Engineer: The target is a zinc/iron-chelating domain-containing protein from Desulfosarcinaceae, possibly just one domain of it: MTAPLSAIPWNTPALWCEANASLADALRTHWSALAGNHRQARQARRLLESIFPRMDILCEQACPACTDVCCQRAWVWADFRDLLFFHLAGIPPPERQLLSQPGDHCRYAGPDGCRLERLQRPFVCTWYLCPAQMRHLRQTPAEMKKVSESLQLIKRLRREMEASFIEAVA

The starting minibinder has 73 residues: MKKKRKRRRRRTRRRRKILFYALESLIARIEQVVEFFDRNGDDDEDAKEEIDQDMEDFIKFMAFLIAKFFAIQ

Predicted complex (target, then binder):
């Protein structure tokens, strides 16, 4: 256990269920104030969907020979912005938080890859490109530009959705 | 009159819970990023050019949010 880190948020089934139910309730209670948030979530969803085919190609190029699986090394778990996005975009959240403790293996890492649909994955699972994937992407500068710009815009939308949501519910 | 006060208290609790979830998640993410840089040193390798910039922007934004939450008090 990594002593200086806080516990991973909502790392038990009960805490995960409570956090998601609380968000769902807040969205229902404040739905009229959240039209802008829903528009931003739809935009973020479209941007994600636009880059998933490229992410699939990068994975096909890098992952079959990989001995250092990113899910085992990355600190991949769903944060508040991920939960907010799932609910605003109408995406069913994963059944559980991805990690129970820092350093655990992701419970959704399967023998044939990630068991989650790409829209159900935390944003870090999309924006993190391992060194092998980056090397492949750099070989296609136009695609690298498109992916980078999309990721930066999604990151901005995530910040804006959180800020405006907090303001609406505060 | 008592029913109106009870609803206001429940709304305040719900609001605090949501804000706590956001703050909890923010703090944990920032601590994780700091821990990552400390353990790997500052010499992270092949993905550094693009991912480091996104991570630095993420760290700056998260630090800004923490400062706003605590400085308002």
């Amino acid at each position: 256990m990594t002593a200086p880190l806080s516990a991973i948020p909502w790392n038990t089934p009960a805490l995960w269920c409570e956090a998601n139910a609380s968000l769902a309730d807040a969205l229902r209670t404040h739905w009229s104030a959240l039209a802008g948030n829903h528009r931003q979530a739809r935009q973020a969803r479209r941007l994600l969907e636009s880059i998933f085919p490229r992410m699939d190609i990068l994975c096909e190029q890098a992952c079959p020979a990989c001995t250092d699986v990113c899910c085992q090394r990355a600190w991949v778990w769903a944060d508040f912005r991920d939960l907010l996005f799932f609910h605003l975009a109408g995406i069913p959240p994963p059944e559980r938080q991805l990690l129970s403790q820092p350093g655990d293996h992701c419970r959704y890492a399967g023998p044939d890859g990630c068991r989650l649909e790409r829209l159900q994955r935390p944003f870090v699972c999309t924006w993190y490109l391992c060194p092998a994937q980056m090397r492949h992407l750099r070989q296609t500068p136009a695609e690298m530009k498109k992916v980078s710009e999309s990721l930066q815009l999604i990151k901005r939308l995530r910040r804006e959705m959180e800020a405006s949501f907090i303001e609406a519910v505060a | 009159m008592k029913k109106k006060r009870k609803r206001r208290r429940r709304r305040t609790r719900r609001r605090r819970k949501i804000l706590f979830y956001a703050l909890e998640s923010l703090i944990a993410r920032i601590e994780q990023v700091v821990e990552f840089f400390d353990r790997n040193g500052d010499d992270d390798e092949d993905a550094k050019e693009e991912i480091d910039q996104d991570m630095e922007d993420f760290i700056k934004f998260m630090a800004f949010l923490i400062a706003k939450f605590f400085a308002i008090q």

Where does it sit?

Analyst: Binder helix 1 runs past target A26, F80, W10, W77 and W75, while helix 2 faces target W127, K155 and I166. These effects are computational: structures and outcomes alike are predicted, not measured.

Engineer: In the first trial, do E24I and S25I damage the interface?

Analyst: Yes, predicted binding suffers greatly. In helix 1, E24 rests on target P9, while S25 fits against target W10, D79 and F80, hydrogen-bonding to the F80 backbone. Isoleucine is bulkier and lacks serine's hydroxyl, which may matter, but the variant has no reliable placement to inspect.

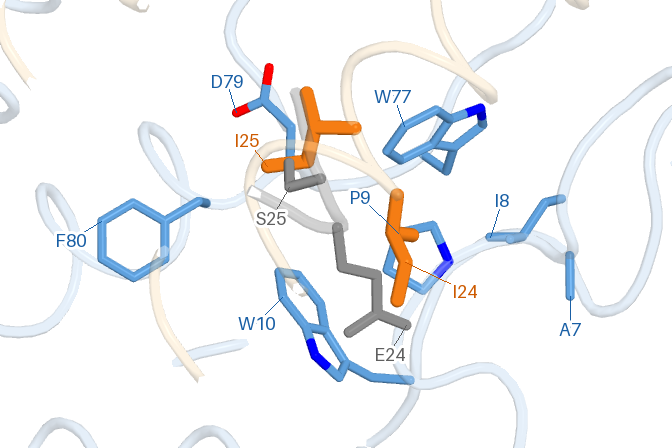
S25I and E24I overlaid on the earlier pose near target P9, W10 and F80, with old side chains gray, new ones orange and target residues blue. Throughout, dashed lines are the polar contacts of just the one model drawn; the text follows the consensus of the predictions, so the two can differ.

Engineer: If we make S25V and F69W, do we lose affinity?

Analyst: Yes, predicted affinity falls sharply, again without a dependable pose. F69, in helix 2, originally touches target I166. Both trials put a branched hydrophobe at 25, suggesting that spot needs something small and polar, though neither isolates it.

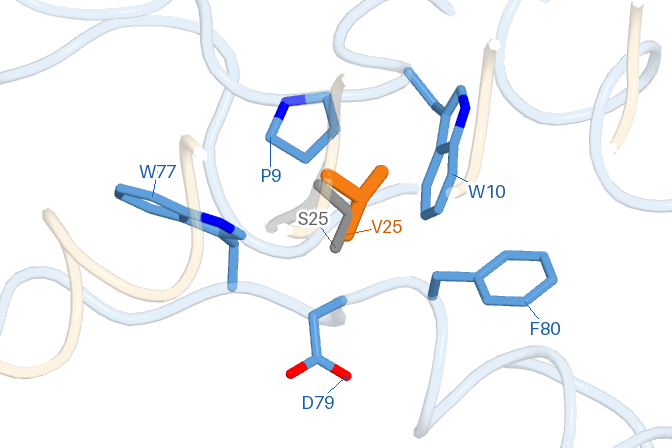
S25V beside target W10, D79 and F80.

Engineer: How does R15Q with L65I compare with the current lead?

Analyst: It matches closely in predicted affinity. The binder shifts, and Q15 in helix 1 hydrogen-bonds to the backbone of target V169 instead of A170, so charge seems optional there. Position 65 in helix 2 loses only glancing contacts.

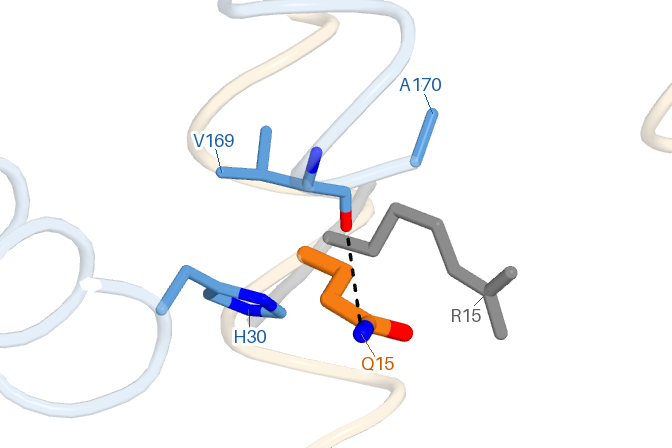
R15Q near target V169 and A170.

Engineer: Do I18R, R29V, D57E and L65W favour or disfavour binding?

Analyst: They strongly disfavour predicted binding, leaving no credible pose. I18 nestles against target L23, A26, F165 and V169, a greasy patch that plausibly rejects charge. Valine cannot reproduce R29's salt bridge to target D79. Positions 57 and 65 have little contact beforehand, but any edit could contribute.

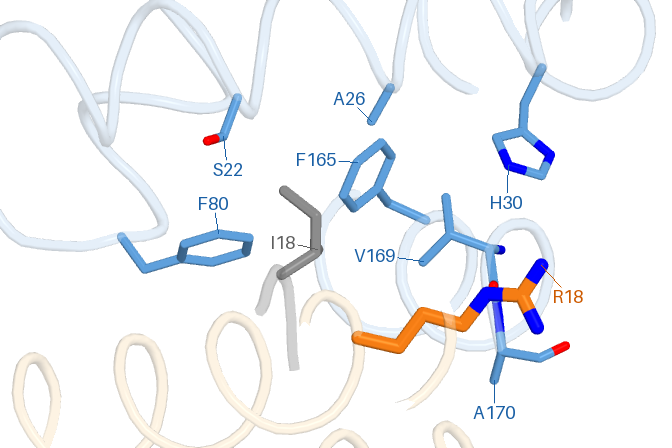
I18R overlaid on the earlier pose near target A26, F165 and V169.

Engineer: Do R39Q and E49S damage the interface?

Analyst: No, binding likely holds. R39, in helix 1, only grazes target T2, and E49, in helix 2, has no lasting partner. Neither replacement finds one, so little seems at stake.

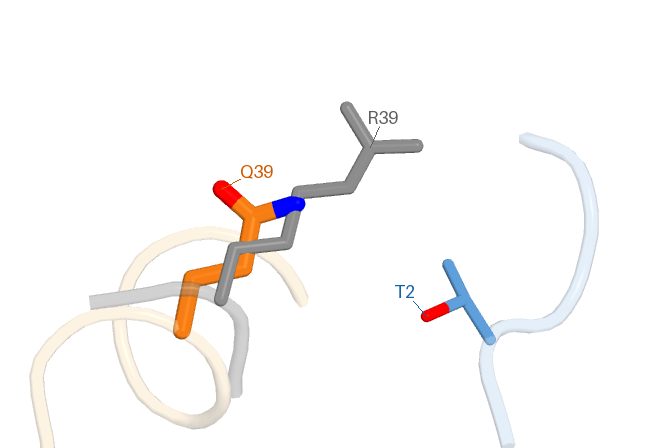
R39Q near target T2.

Engineer: If we make E35Y, F36E, D46L and L65F, do we lose affinity?

Analyst: No, predicted affinity is kept, with a shifted pose. Positions 35 and 36 still touch target L5 and W75 respectively, despite reversed polarity. L46 in helix 2 reaches target W127, and F65 has no stable contact. The starting design remains the current lead.

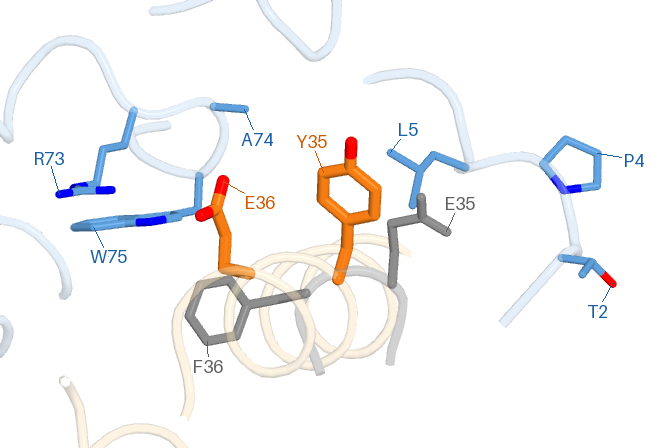
F36E and E35Y near target L5 and W75.

Engineer: How does Y21L with E24Q compare with the current lead?

Analyst: It outperforms it in the predictions and becomes the current lead. The pose shifts, with L21 keeping tyrosine's contacts to target W10, A19 and F80 but leaving S22. Q24 stays on target P9 and adds a hydrogen bond to W10. A compact hydrophobe and a neutral amide may fit better, though their contributions cannot be separated.

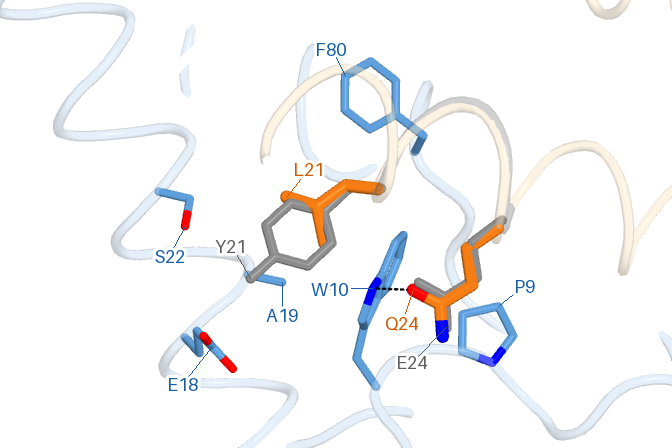
Y21L and E24Q around target P9, W10, A19 and F80.

Engineer: Do I27M, R29K, Q32M and E35Q favour or disfavour binding?

Analyst: They disfavour predicted binding. K29 keeps the salt bridge to target D79, but loses arginine's hydrogen bonds to the W75 and W77 backbone and approaches the similarly charged R158. M32 touches target W77 and P102 without glutamine's hydrogen bonds to A74 and W77. Q35 leaves target L5, and position 27 stays peripheral. The combined polar losses along helix 1 may explain it.

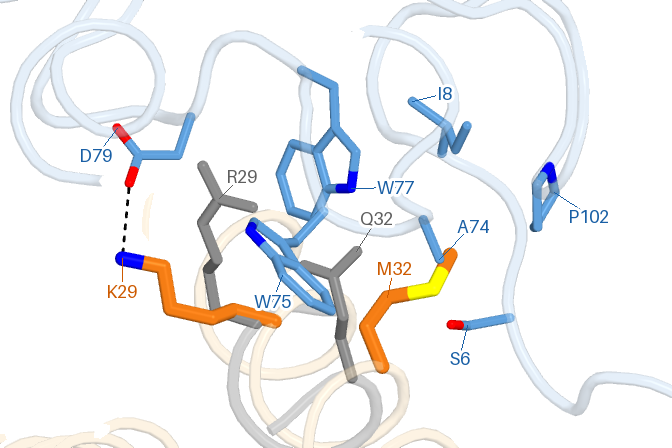
R29K and Q32M near target A74, W75, W77 and D79.

Engineer: Do K17R, L21S, E31T and F64W damage the interface?

Analyst: Yes, predicted binding suffers badly. R17 gains a salt bridge to target E18, and W64 in helix 2 a hydrogen bond to target E167. However, S21 loses target A19, T31 loses the hydrogen bonds to target S6, and binder I18 leaves target S22, L23 and A26. Disturbed hydrophobic packing plausibly outweighs the gains.

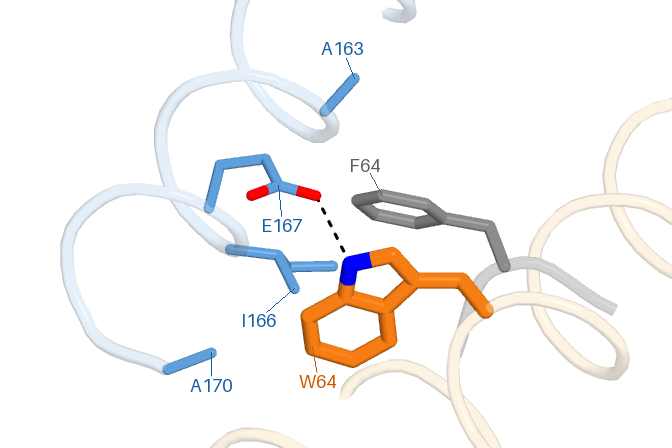
F64W beside target I166, E167 and A170.

Engineer: If we make R29Q and R39M, do we lose affinity?

Analyst: No, predicted affinity is kept. Q29 gives up all of arginine's steady contacts, while M39 settles on target W75 and binder F36 reaches target W127. These may compensate, but R29 is evidently not indispensable.

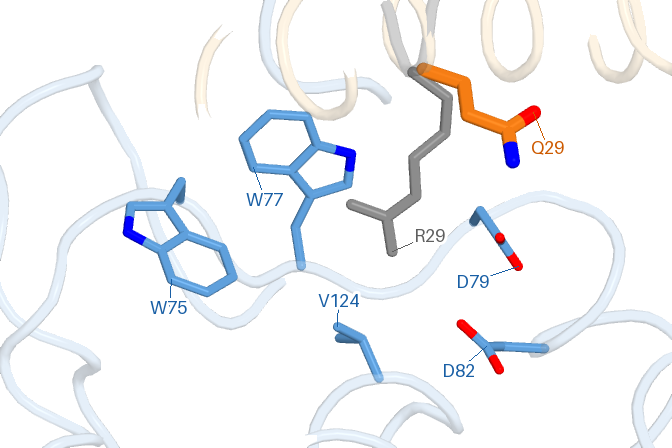
R29Q near target W75, W77 and D79.

Engineer: How does the variant with A28M, R39M, A47Q and F61M compare?

Analyst: It is predicted to outperform the current lead, and replaces it. M28 in helix 1 adds target S6 to alanine's P9 and W77 contacts. M61 in helix 2 adds target A163 to phenylalanine's E162 contact, and binder D57 pairs with target R81. Positions 39 and 47 have no steady partners. Flexible methionines may fit the surface better, but no edit is isolated.

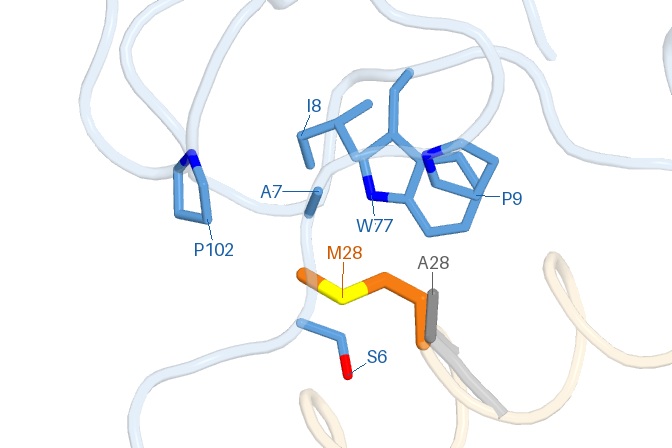
A28M against target S6, P9 and W77.

Engineer: Do M28G and E50D favour or disfavour binding?

Analyst: They do neither in the predictions. G28 sheds most of methionine's packing. D50 in helix 2 keeps the salt bridge to target K155 and adds hydrogen bonds to target W127 and Q152. The effects may cancel, or bulk at 28 may matter little.

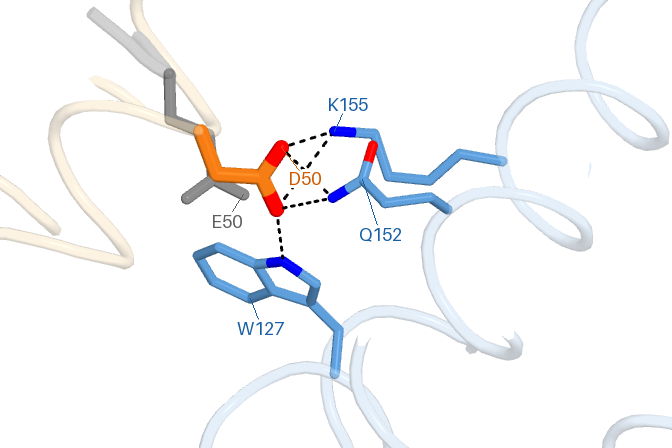
E50D among target W127, Q152 and K155.

Engineer: Do A22M, Q24I, E50K and D54H damage the interface?

Analyst: Yes, predicted binding suffers severely. M22 reaches beyond target F80 to E162, F165 and I166, but I24 loses the hydrogen bond to target W10. K50 and H54 both forfeit salt bridges to target K155. Removing its acidic partners is a plausible cause, as is crowding at 22.

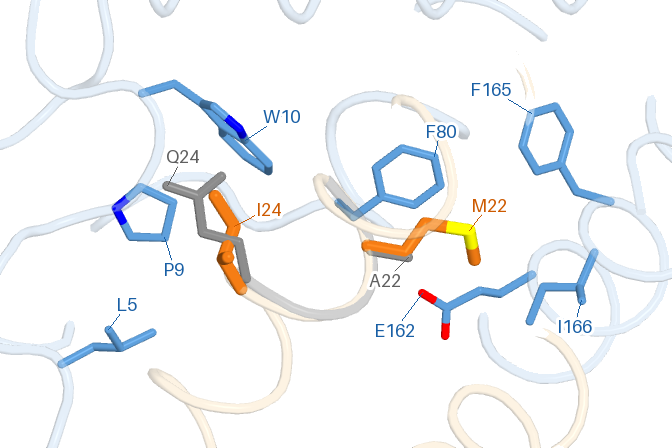
A22M and Q24I near target W10, F80, F165 and I166.

Engineer: If we make D43Y, do we lose affinity?

Analyst: No, we gain predicted affinity, making this the current lead. D43, in the loop between the helices, has no regular partner. Tyrosine hydrogen-bonds to target W75 and lies against Y128, probably helped by its reach and polar-tipped ring. Binder F37, D44 and Q47 also engage target W75, R138 and W127 respectively. Here one edit earns the credit.

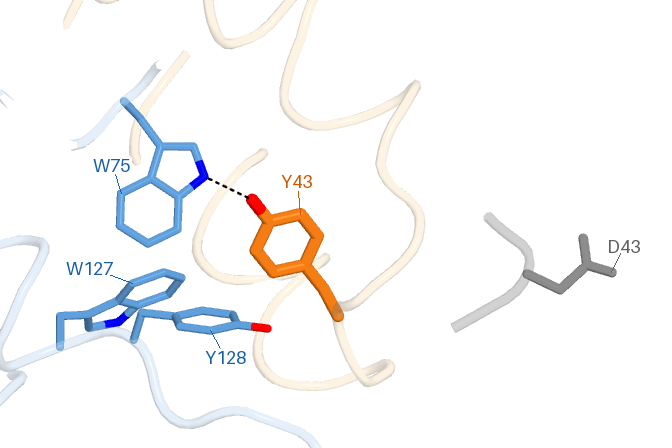
D43Y near target W75, W127 and Y128, with the old binder overlaid on the new pose.

Engineer: How does E31K with D42E compare with the current lead?

Analyst: It matches closely in predicted affinity. K31 loses the hydrogen bond to target S6, suggesting that bond is expendable. In the loop, E42 trades a salt bridge to target R73 and an unfavourable closeness to D68 for a backbone hydrogen bond to Y128 and contact with P131. Neither edit is kept.

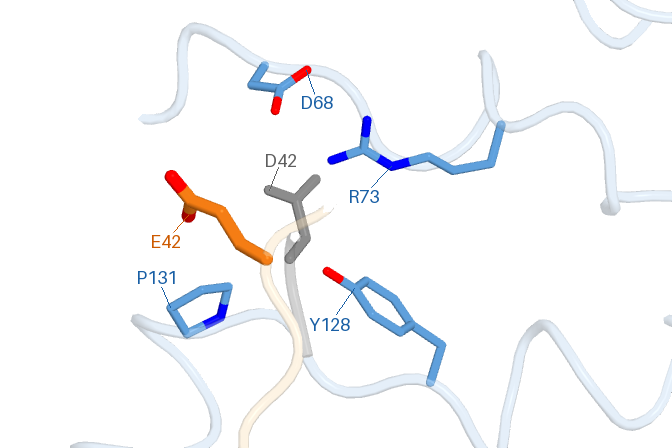
D42E near target D68, R73, Y128 and P131.

Engineer: Which design is best overall?

Analyst: The one carrying Y21L, E24Q, A28M, R39M, D43Y, A47Q and F61M, predicted to bind far better than the start: MKKKRKRRRRRTRRRRKILFLALQSLIMRIEQVVEFFDMNGDYDEDQKEEIDQDMEDFIKMMAFLIAKFFAIQ

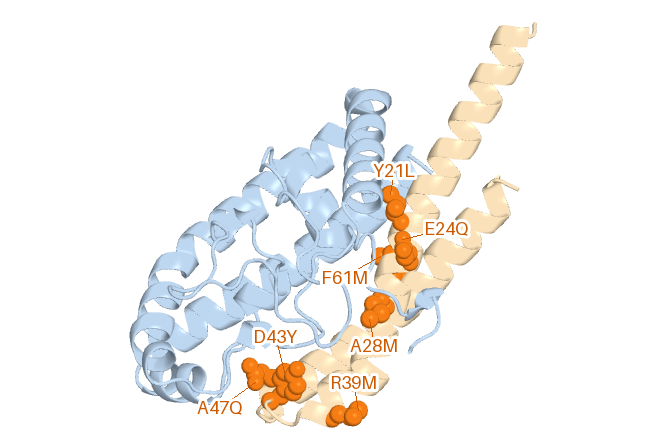
The final complex, with the target pale blue, the binder pale orange and changed side chains as orange spheres.

Engineer: What does this target want from a binder?

Analyst: On helix 1, the predictions favour hydrophobes at 18, against target L23 and A26, and at 21, against target W10 and F80. They also favour small residues at 22 and 25, and hydrogen-bonding glutamines at 24 and 32. R29 suits target D79 but can be replaced. The loop benefits from tyrosine at 43, and helix 2 appears to want acids at 50 and 54 facing target K155.

They argue against charge at 18, serine at 21, branched hydrophobes at 24 or 25, and removing both acids. Those warnings come from combined edits, so only Y43 has evidence of its own.